The target is a xanthine phosphoribosyltransferase from Pseudomonadota: MTYTKLHVSWEEAAALAEKLAEQLMPRRDEFRTIIAITRGGMVPATIIARRLDIKYVDTVGISSYEDKVQGEVQVIKTIPGNGEGCLVIDDLVDKGTTAQVVRQMLPKSVIAVLYAKPSGKPFADIAVKDIPQDVWIEFPWE

The starting binder is a nanobody, numbered sequentially along its chain rather than by an antibody scheme: QVQLVESGGGLVQAEGSLRLSCLVSGDVPFIIFLGWYRQAPGKQREFVARIFLTDVTEYADSVRGRFTISKDNSKKTLYLQMGSLQPEDTAVYYCRLQSQNGYWGQGTQVTVSS

Co-folded model of the target and the binder:
């Protein structure tokens, strides 16, 4: 099996988060709260919250594994409500499992990501950059 | 508390088909998704398929194109249509309800002979 690696620098990650904030600026008044998907969404969320001047930042945590069950999904942390006024930030949407879980818990939220792969793209409302499904992306905060 | 009861398992020849059912009853919590997992002897329980309330589906690569997950909300029943079955599909199949917590059924045995 052959795949392409993409190493994302801090500078590129920051630039994409700034670009995402610029795309979101016309809609700023829709959002009262930034929600970072832990942990990959935390750095982009910080940049976007500052650029949009939104002071309320919270987190949602979803994991993919337990010791005994391959492919299990766990909700580690969520927030109350239906997601109205919430902008949810993640670094990548791959297959879209996390985004679909967020959509069920927070149906009125807006989901924005830095990178989208084809399988996951339909589940994010906004994505800055498309990458192929078989690319192995490594973010600087990993 | 919620109950999940699987049925439809059994013995089938290779290339055959089975339909599993899971009845959801009792005090049903908020559902994020419903799914099927399986565990072969000596192996870790693994994801097979899940369906979100929006009817979006996800499948493990090993069953892609052969299995179809669906639900009937009026009957409170989750289904797994299994086609083109192979001996490596032999396992106990478990129904799962994901809420804030995850809930499991007791499982139903599927055995695929050569």
């Amino acid at each position: 099996m052959t795949y392409t690696k993409l190493h994302v620098s801090w500078e590129e990650a920051a630039a994409l988060a700034e670009k995402l904030a610029e795309q979101l600026m016309p809609r700023r008044d829709e959002f009262r709260t930034i929600i970072a998907i832990t942990r990959g969404g935390m750095v982009p969320a910080t940049i976007i919250a500052r650029r949009l001047d939104i002071k309320y930042v919270d987190t949602v945590g979803i994991s993919s594994y337990e010791d005994k069950v391959q492919g299990e999904v766990q909700v580690i942390k969520t927030i109350p409500g239906n997601g109205e006024g919430c902008l949810v930030i993640d670094d990548l949407v791959d297959k879209g499992t996390t985004a679909q879980v967020v959509r069920q818990m927070l149906p009125k939220s807006v989901i924005a990501v830095l990178y989208a792969k084809p399988s996951g793209k339909p589940f994010a409302d906004i994505a800055v950059k498309d990458i192929p499904q078989d690319v192995w992306i490594e973010f600087p905060w990993e | 508390q919620v109950q999940l009861v699987e049925s439809g398992g059994g013995l089938v020849q290779a290339e055959g088909s089975l339909r599993l059912s899971c009845l959801v009853s009792g005090d049903v919590p908020f559902i994020i998704f419903l799914g099927w997992y399986r565990q072969a002897p000596g192996k870790q329980r693994e994801f097979v398929a899940r369906i979100f309330l929006t009817d979006v589906t996800e499948y493990a690569d090993s069953v892609r194109g052969r299995f179809t997950i669906s639900k009937d909300n009026s009957k409170k029943t989750l289904y797994l249509q299994m086609g083109s079955l192979q001996p490596e599909d032999t396992a106990v199949y478990y129904c799962r309800l994901q809420s804030q917590n995850g809930y499991w059924g007791q499982g139903t045995q599927v055995t695929v002979s050569s």

The site has two parts. The target's loop from Glu66 to Glu72, leading into the strand at Val73, meets the binder's framework and the base of its CDR loops. A helical patch, including target Thr97, Gln100, Val101, Gln104, Met105 and Phe123, faces CDR1 and CDR2. All structures and binding outcomes here come from computation, not measurement. Each candidate mutates the binder and is compared with the template, the best design so far.

What happens when candidate 1 combines p.Arg50Asn, p.Leu53Gln and p.Thr54Asn in CDR2 with p.Arg96His in CDR3? Arg50 hydrogen-bonds to the backbone of target Gly71, and Arg96 forms a salt bridge with target Glu72. Leu53 and Thr54 graze the target helix.

Result: Predicted affinity decreases sharply, and the template stays. No reliable binding arrangement emerges. Losing the arginine contacts is a plausible cause, but the mutations cannot be judged separately.

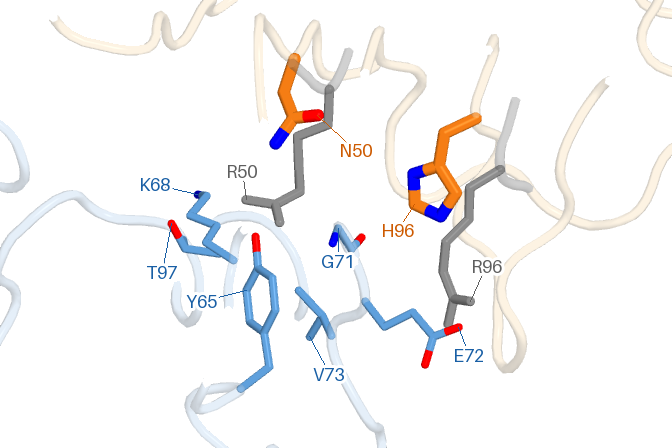
Mutations p.Arg50Asn and p.Arg96His near target Gly71 and Glu72, with old side chains gray, new ones orange and target residues blue. Dashes in these pictures mark polar contacts in a single prediction; some don't hold up in repeat predictions, and the text doesn't count them.

How does candidate 2 fare with p.Val56Leu? This CDR2 valine rests against target Gln100 and Phe123.

Result: The mutation is predicted to be very harmful and is dropped. The binder has no convincing placement, and the old contacts do not explain why one extra carbon costs so much.

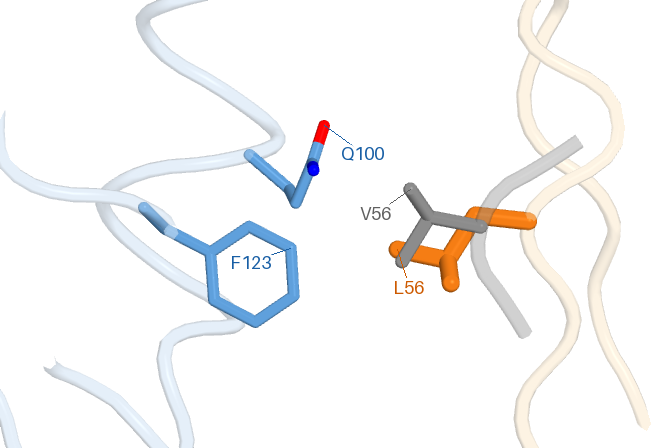
Mutation p.Val56Leu beside target Gln100 and Phe123.

What does p.Thr54Asp do in candidate 3? Thr54, in CDR2, only brushes target Gln100 and Gln104.

Result: The predicted effect is positive, and this becomes the template. Asp54 hydrogen-bonds to target Gln104. A carboxylate is a good acceptor for a glutamine amide, which probably accounts for the gain.

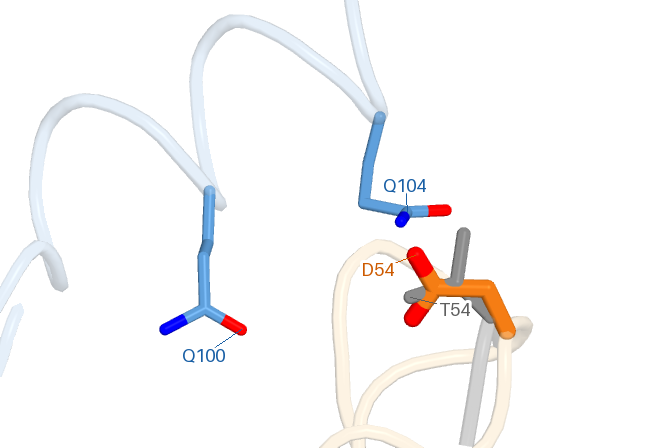
Mutation p.Thr54Asp beside target Gln100 and Gln104.

What follows from p.Gln98Leu in candidate 4? Gln98, in CDR3, lightly touches target Val73, Gln74 and Val75.

Result: Predicted affinity increases, so Leu98 joins Asp54 in the template. Its contacts remain light, while binder Gln44 gains packing against target Val69. Leucine may suit the neighbouring valines better than a polar amide does.

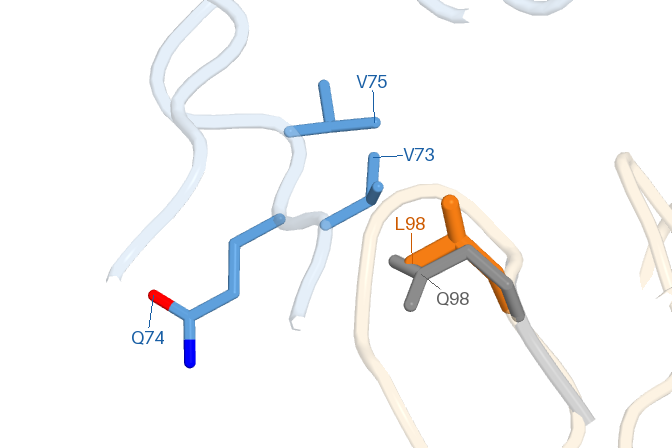
Mutation p.Gln98Leu beside target Val73, Gln74 and Val75.

How does candidate 5 respond to p.Val56Asn? The valine lies against target Gln100 and Phe123.

Result: The mutation is predicted to be harmless but no real help, and the template keeps valine. Asn56 packs against Phe123 alone, and binder Glu58 gains a hydrogen bond to target Gln100. The gain and loss may cancel.

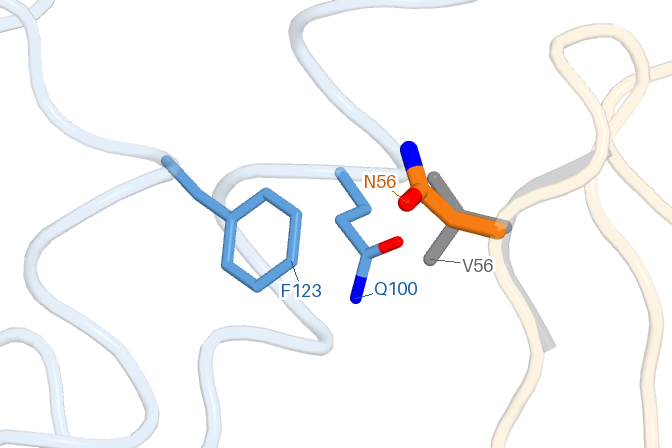
Mutation p.Val56Asn beside target Gln100 and Phe123.

What is the effect of p.Arg96Tyr in candidate 6? In this template, Arg96 packs and pairs with target Glu72 and hydrogen-bonds to the backbone of target Val73.

Result: The predicted effect is strongly negative, and arginine stays. No dependable complex is modelled. Tyrosine has no positive charge to offer Glu72, which suggests that the salt bridge matters.

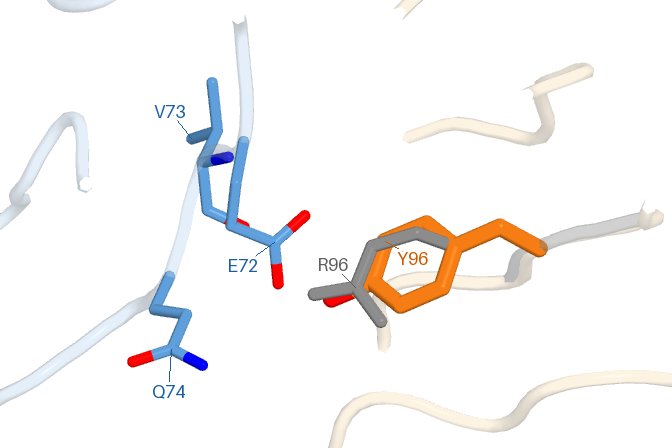
Mutation p.Arg96Tyr, overlaid on the template's pose, near target Glu72, Val73 and Gln74.

What happens when candidate 7 carries p.Phe52Val, p.Leu53Lys and p.Asp54Phe in CDR2, plus p.Ser99Arg in CDR3? Phe52 packs against target Gln100, Val101 and Gln104, and Asp54 hydrogen-bonds to Gln104. Leu53 grazes that glutamine, and Ser99 grazes target Val75.

Result: Together they are predicted to be very harmful, and none is kept. The binder's position becomes uncertain. Removing both the aromatic ring at 52 and the acceptor at 54 may loosen the hold on the helix, though no single mutation can be blamed.

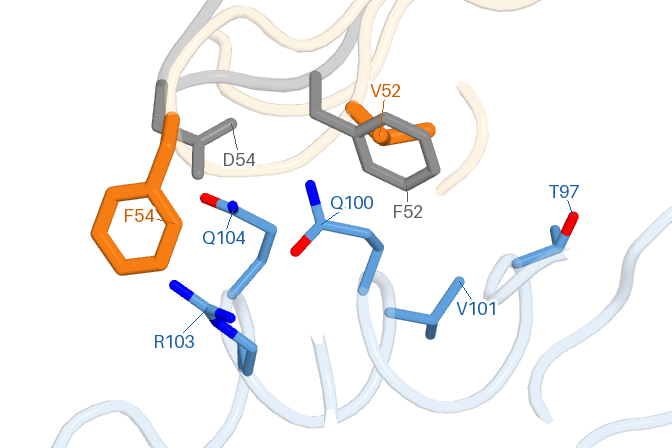
Mutations p.Phe52Val and p.Asp54Phe, overlaid on the template's pose, near target Gln100, Val101 and Gln104.

How does candidate 8 fare with p.Arg50Leu, p.Leu53Val, p.Arg96His and p.Leu98Phe? The arginines hold target Gly71, Glu72 and Val73. Leu53 skims target Gln104, and Leu98 skims the target strand.

Result: Predicted affinity decreases greatly, leaving the template unchanged. No trustworthy pose is found. As in candidate 1, both arginines are gone, which could be enough whatever the other mutations do.

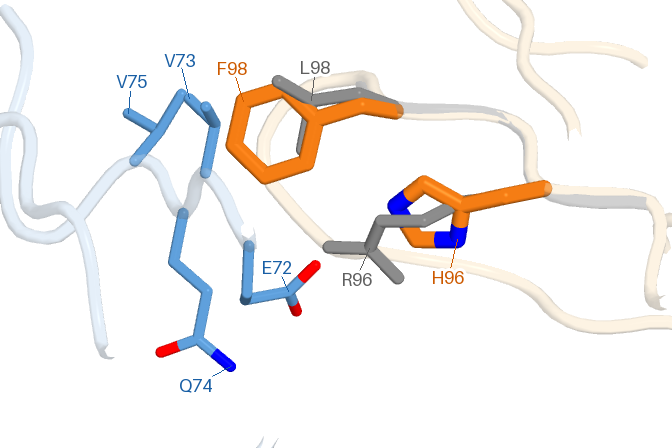
Mutations p.Leu98Phe and p.Arg96His, overlaid on the template's pose, near target Glu72 through Val75.

What comes of p.Phe30Met in CDR1 with p.Leu53Gly, p.Asp55Gly and p.Val56Asn in CDR2, in candidate 9? Phe30 packs against target Gln104, which Leu53 only grazes. Asp55 has no steady partner, and Val56 rests on target Gln100 and Phe123.

Result: The combination is predicted to be helpful, and all four mutations enter the template. Met30 packs against target Met105, Gly53 still grazes Gln104, and Gly55 has no steady contact. Asn56 touches its neighbours lightly, and binder Glu58 again bonds to target Gln100. The glycines may let CDR2 turn more easily, but this candidate alone cannot assign credit.

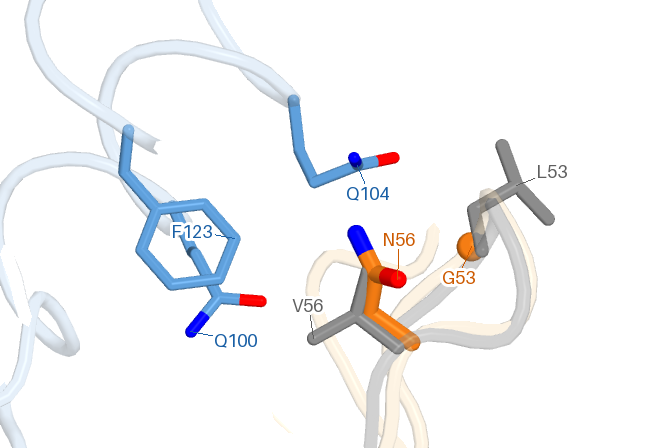
Mutations p.Val56Asn and p.Leu53Gly near target Gln100, Gln104 and Phe123.

What does the reversal p.Gly53Leu do in candidate 10? Gly53 makes only glancing contact with target Gln104.

Result: Predicted affinity decreases, so glycine stays. Leu53 makes the same glancing contact. This isolates glycine as a contributor to the preceding gain, perhaps through loop shape, since the contacts show no difference.

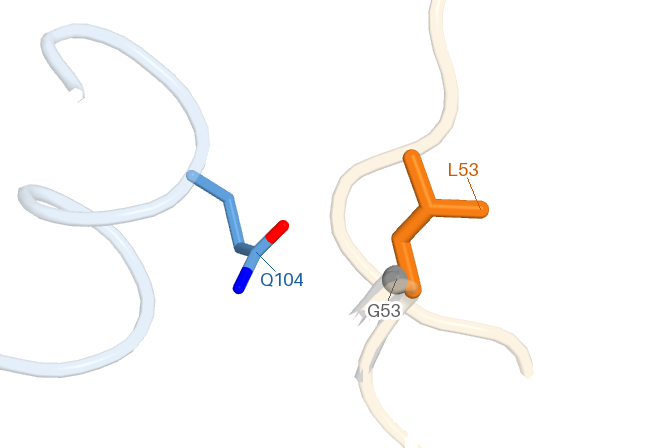
Mutation p.Gly53Leu beside target Gln104.

How does candidate 11 respond to p.Phe33Leu? This CDR1 ring lies against target Val73.

Result: The predicted effect is neutral, and the template keeps Phe33. Leu33 merely brushes target Val101, and binder Phe52 loses its packing against target Val101 and Gln104. A smaller hydrophobic residue seems tolerated, although the contacts do not explain why these losses cost so little.

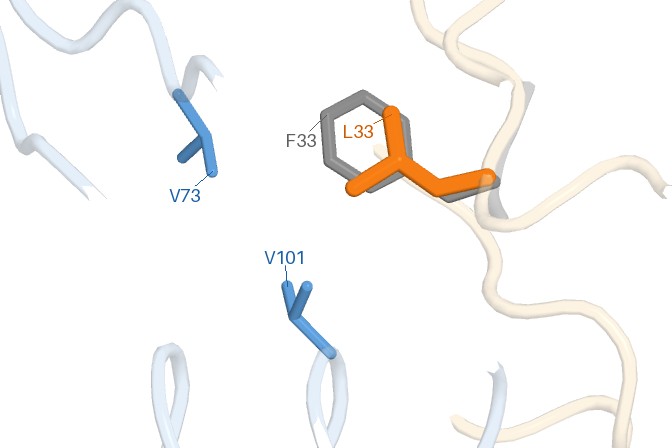
Mutation p.Phe33Leu near target Val73 and Val101.

What follows from p.Arg50Gln in candidate 12? Arg50 donates a hydrogen bond to the backbone of target Gly71.

Result: This mutation is predicted to be very harmful and is discarded. No credible complex forms in the prediction. Glutamine can also donate hydrogen bonds, but it is shorter and uncharged, so reach or charge probably matters.

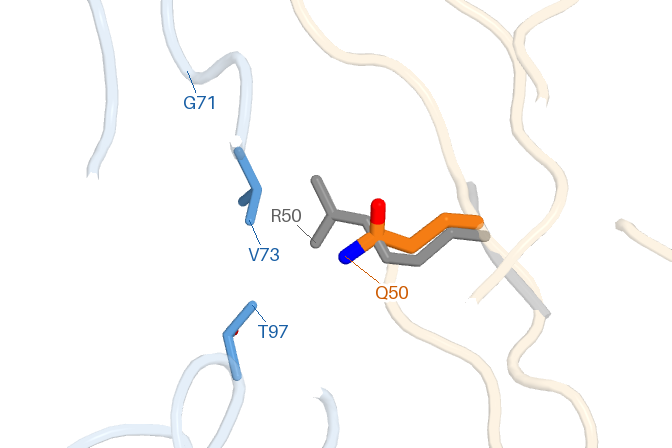
Mutation p.Arg50Gln near target Gly71, Val73 and Thr97.

What is the effect of p.Gln100Thr in candidate 13? The binder's own Gln100, in CDR3, packs against target Thr78.

Result: Predicted affinity is about the same, and the template stands. Thr100 grazes target Val75 instead, and binder Glu46 loses its packing against target Gln70. Both lost contacts appear dispensable.

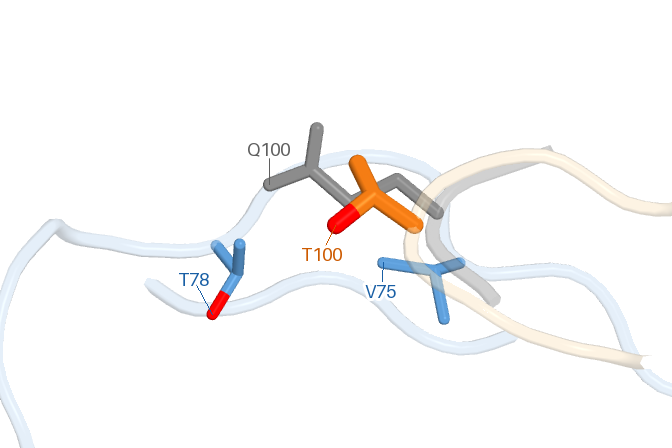
Binder mutation p.Gln100Thr near target Val75 and Thr78.

How does candidate 14 fare with p.Phe52Trp? Phe52 sits against target Gln100, Val101 and Gln104.

Result: The predicted effect is strongly negative, so phenylalanine remains. Trp52 packs against target Gln100 and Val101 and hydrogen-bonds to that glutamine, while binder Leu98 gains packing on target Val75. However, binder Glu58 loses its hydrogen bond and packing with target Thr97, and binder Phe33 loses target Val73. The larger ring seems to shift the interface, costing more than its new bond returns.

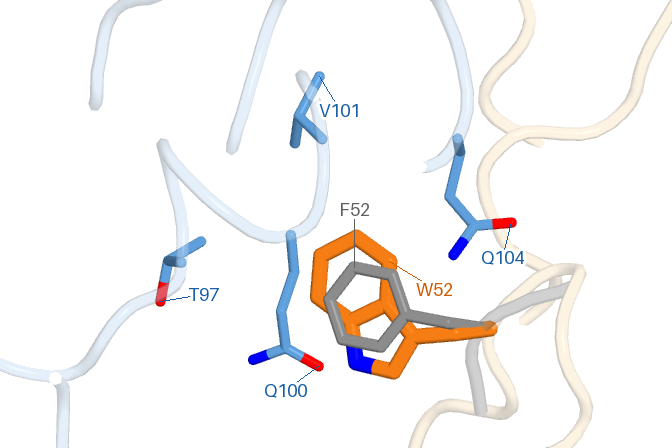
Mutation p.Phe52Trp among target Thr97, Gln100, Val101 and Gln104.

What does p.Asn56Phe do in candidate 15? Asn56 lightly touches target Gln100 and Phe123.

Result: Predicted affinity decreases, and Asn56 is retained. Phe56 packs against both residues, so added contact does not explain the loss. With leucine also faring poorly, this position may prefer compact side chains, though leucine's larger penalty shows that size is not the whole story.

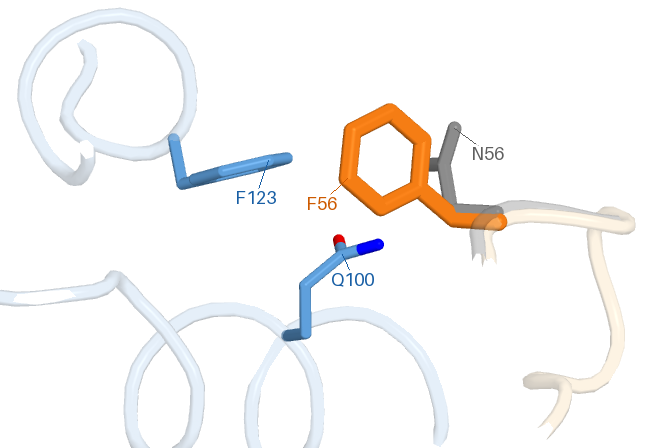
Mutation p.Asn56Phe beside target Gln100 and Phe123.

How does candidate 16 respond to p.Arg50Tyr? The arginine reaches the backbone of target Gly71 with a hydrogen bond.

Result: Tyrosine is predicted to be very harmful and is not adopted. The binder has no reliable placement. Neither this rigid ring nor glutamine's amide substitutes for arginine, suggesting a need for a long, flexible, charged donor.

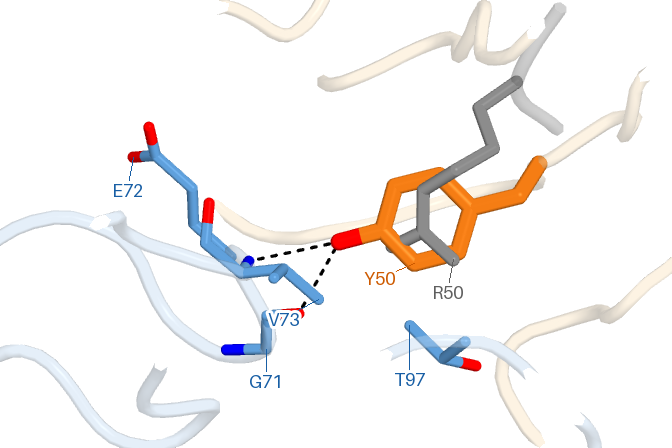
Mutation p.Arg50Tyr near target Gly71, Glu72, Val73 and Thr97.

What happens when candidate 17 combines p.Met30Ala, p.Phe52His, p.Arg96Glu and p.Leu98Met? Met30 packs against target Met105, and Phe52 against target Gln100, Val101 and Gln104. Arg96 holds target Glu72 and Val73, while Leu98 brushes target Val73 and Val75.

Result: Predicted affinity decreases steeply, and the set is rejected. No well-defined complex emerges. Glu96 would face a like charge on target Glu72, and hydrophobic packing would shrink at 30 and 52, but these possible causes cannot be separated.

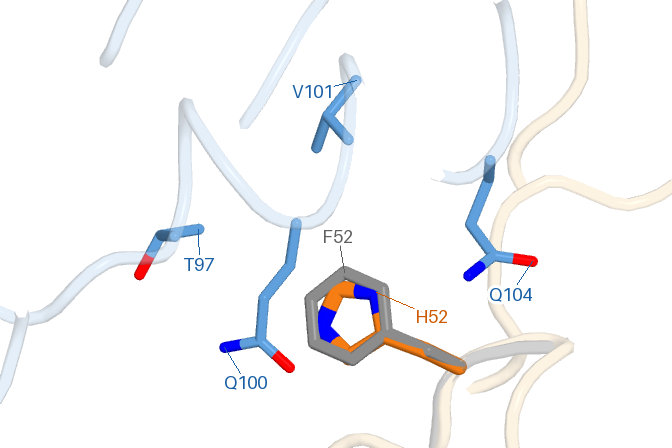
Mutation p.Phe52His, overlaid on the template's pose, near target Thr97, Gln100, Val101 and Gln104.

What does p.Leu98Met do on its own in candidate 18? Leu98 sits lightly against target Val73 and Val75.

Result: The predicted effect is negative, and leucine stays. Met98 grazes target Glu72 and Val73. Binder Arg96 loses its hydrogen bond to the Val73 backbone, and binder Glu46 no longer packs against target Gln70. Since methionine is also hydrophobic, leucine's advantage may lie in a branched shape that leaves Arg96 undisturbed.

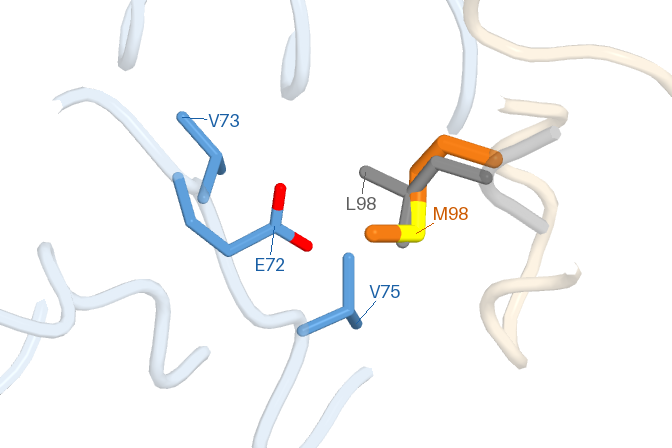
Mutation p.Leu98Met near target Glu72, Val73 and Val75.

The best design overall is candidate 9, carrying p.Phe30Met, p.Leu53Gly, p.Thr54Asp, p.Asp55Gly, p.Val56Asn and p.Gln98Leu. Its interface is modelled with confidence, and its predicted binding is far better than that of the starting nanobody.

Its sequence is: QVQLVESGGGLVQAEGSLRLSCLVSGDVPMIIFLGWYRQAPGKQREFVARIFGDGNTEYADSVRGRFTISKDNSKKTLYLQMGSLQPEDTAVYYCRLLSQNGYWGQGTQVTVSS

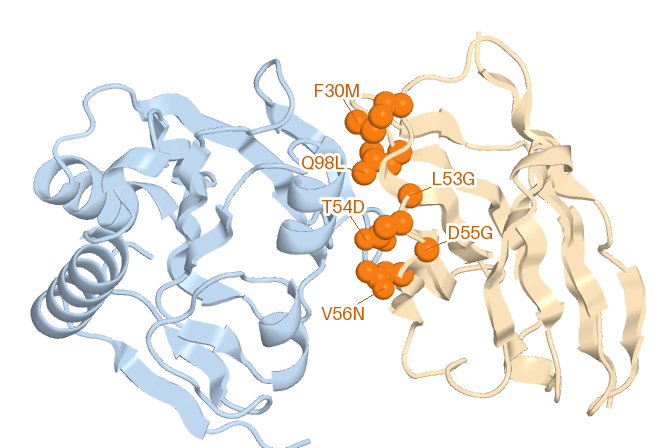
The whole final complex, with the target pale blue, the binder pale orange and side chains that differ from the start shown as orange spheres.

Along the target's loop and strand, the predictions favor arginine at binder positions 50 and 96, the first bonding to the Gly71 backbone and the second to Glu72 and the Val73 backbone. Nearby, they favor leucine at 98. Framework residues Tyr37 and Gln44 through Phe47 also grip this loop, largely through packing and bonds to its backbone, though no candidate mutates them.

Against the helical patch, the predictions favor phenylalanine at binder position 52, glycine at 53, an acceptor such as aspartate at 54, and compact valine or asparagine at 56. Binder Ile32 and Met30 supply hydrophobic packing and Glu58 bonds to target Thr97 and Gln100, but their individual worth is untested. Binder positions 33 and 100 tolerate leucine and threonine, respectively.

The predictions argue against replacing either arginine, enlarging 52 to tryptophan, placing leucine or phenylalanine at 56, or putting methionine at 98. They favor a new contact chiefly when the surrounding ones survive it.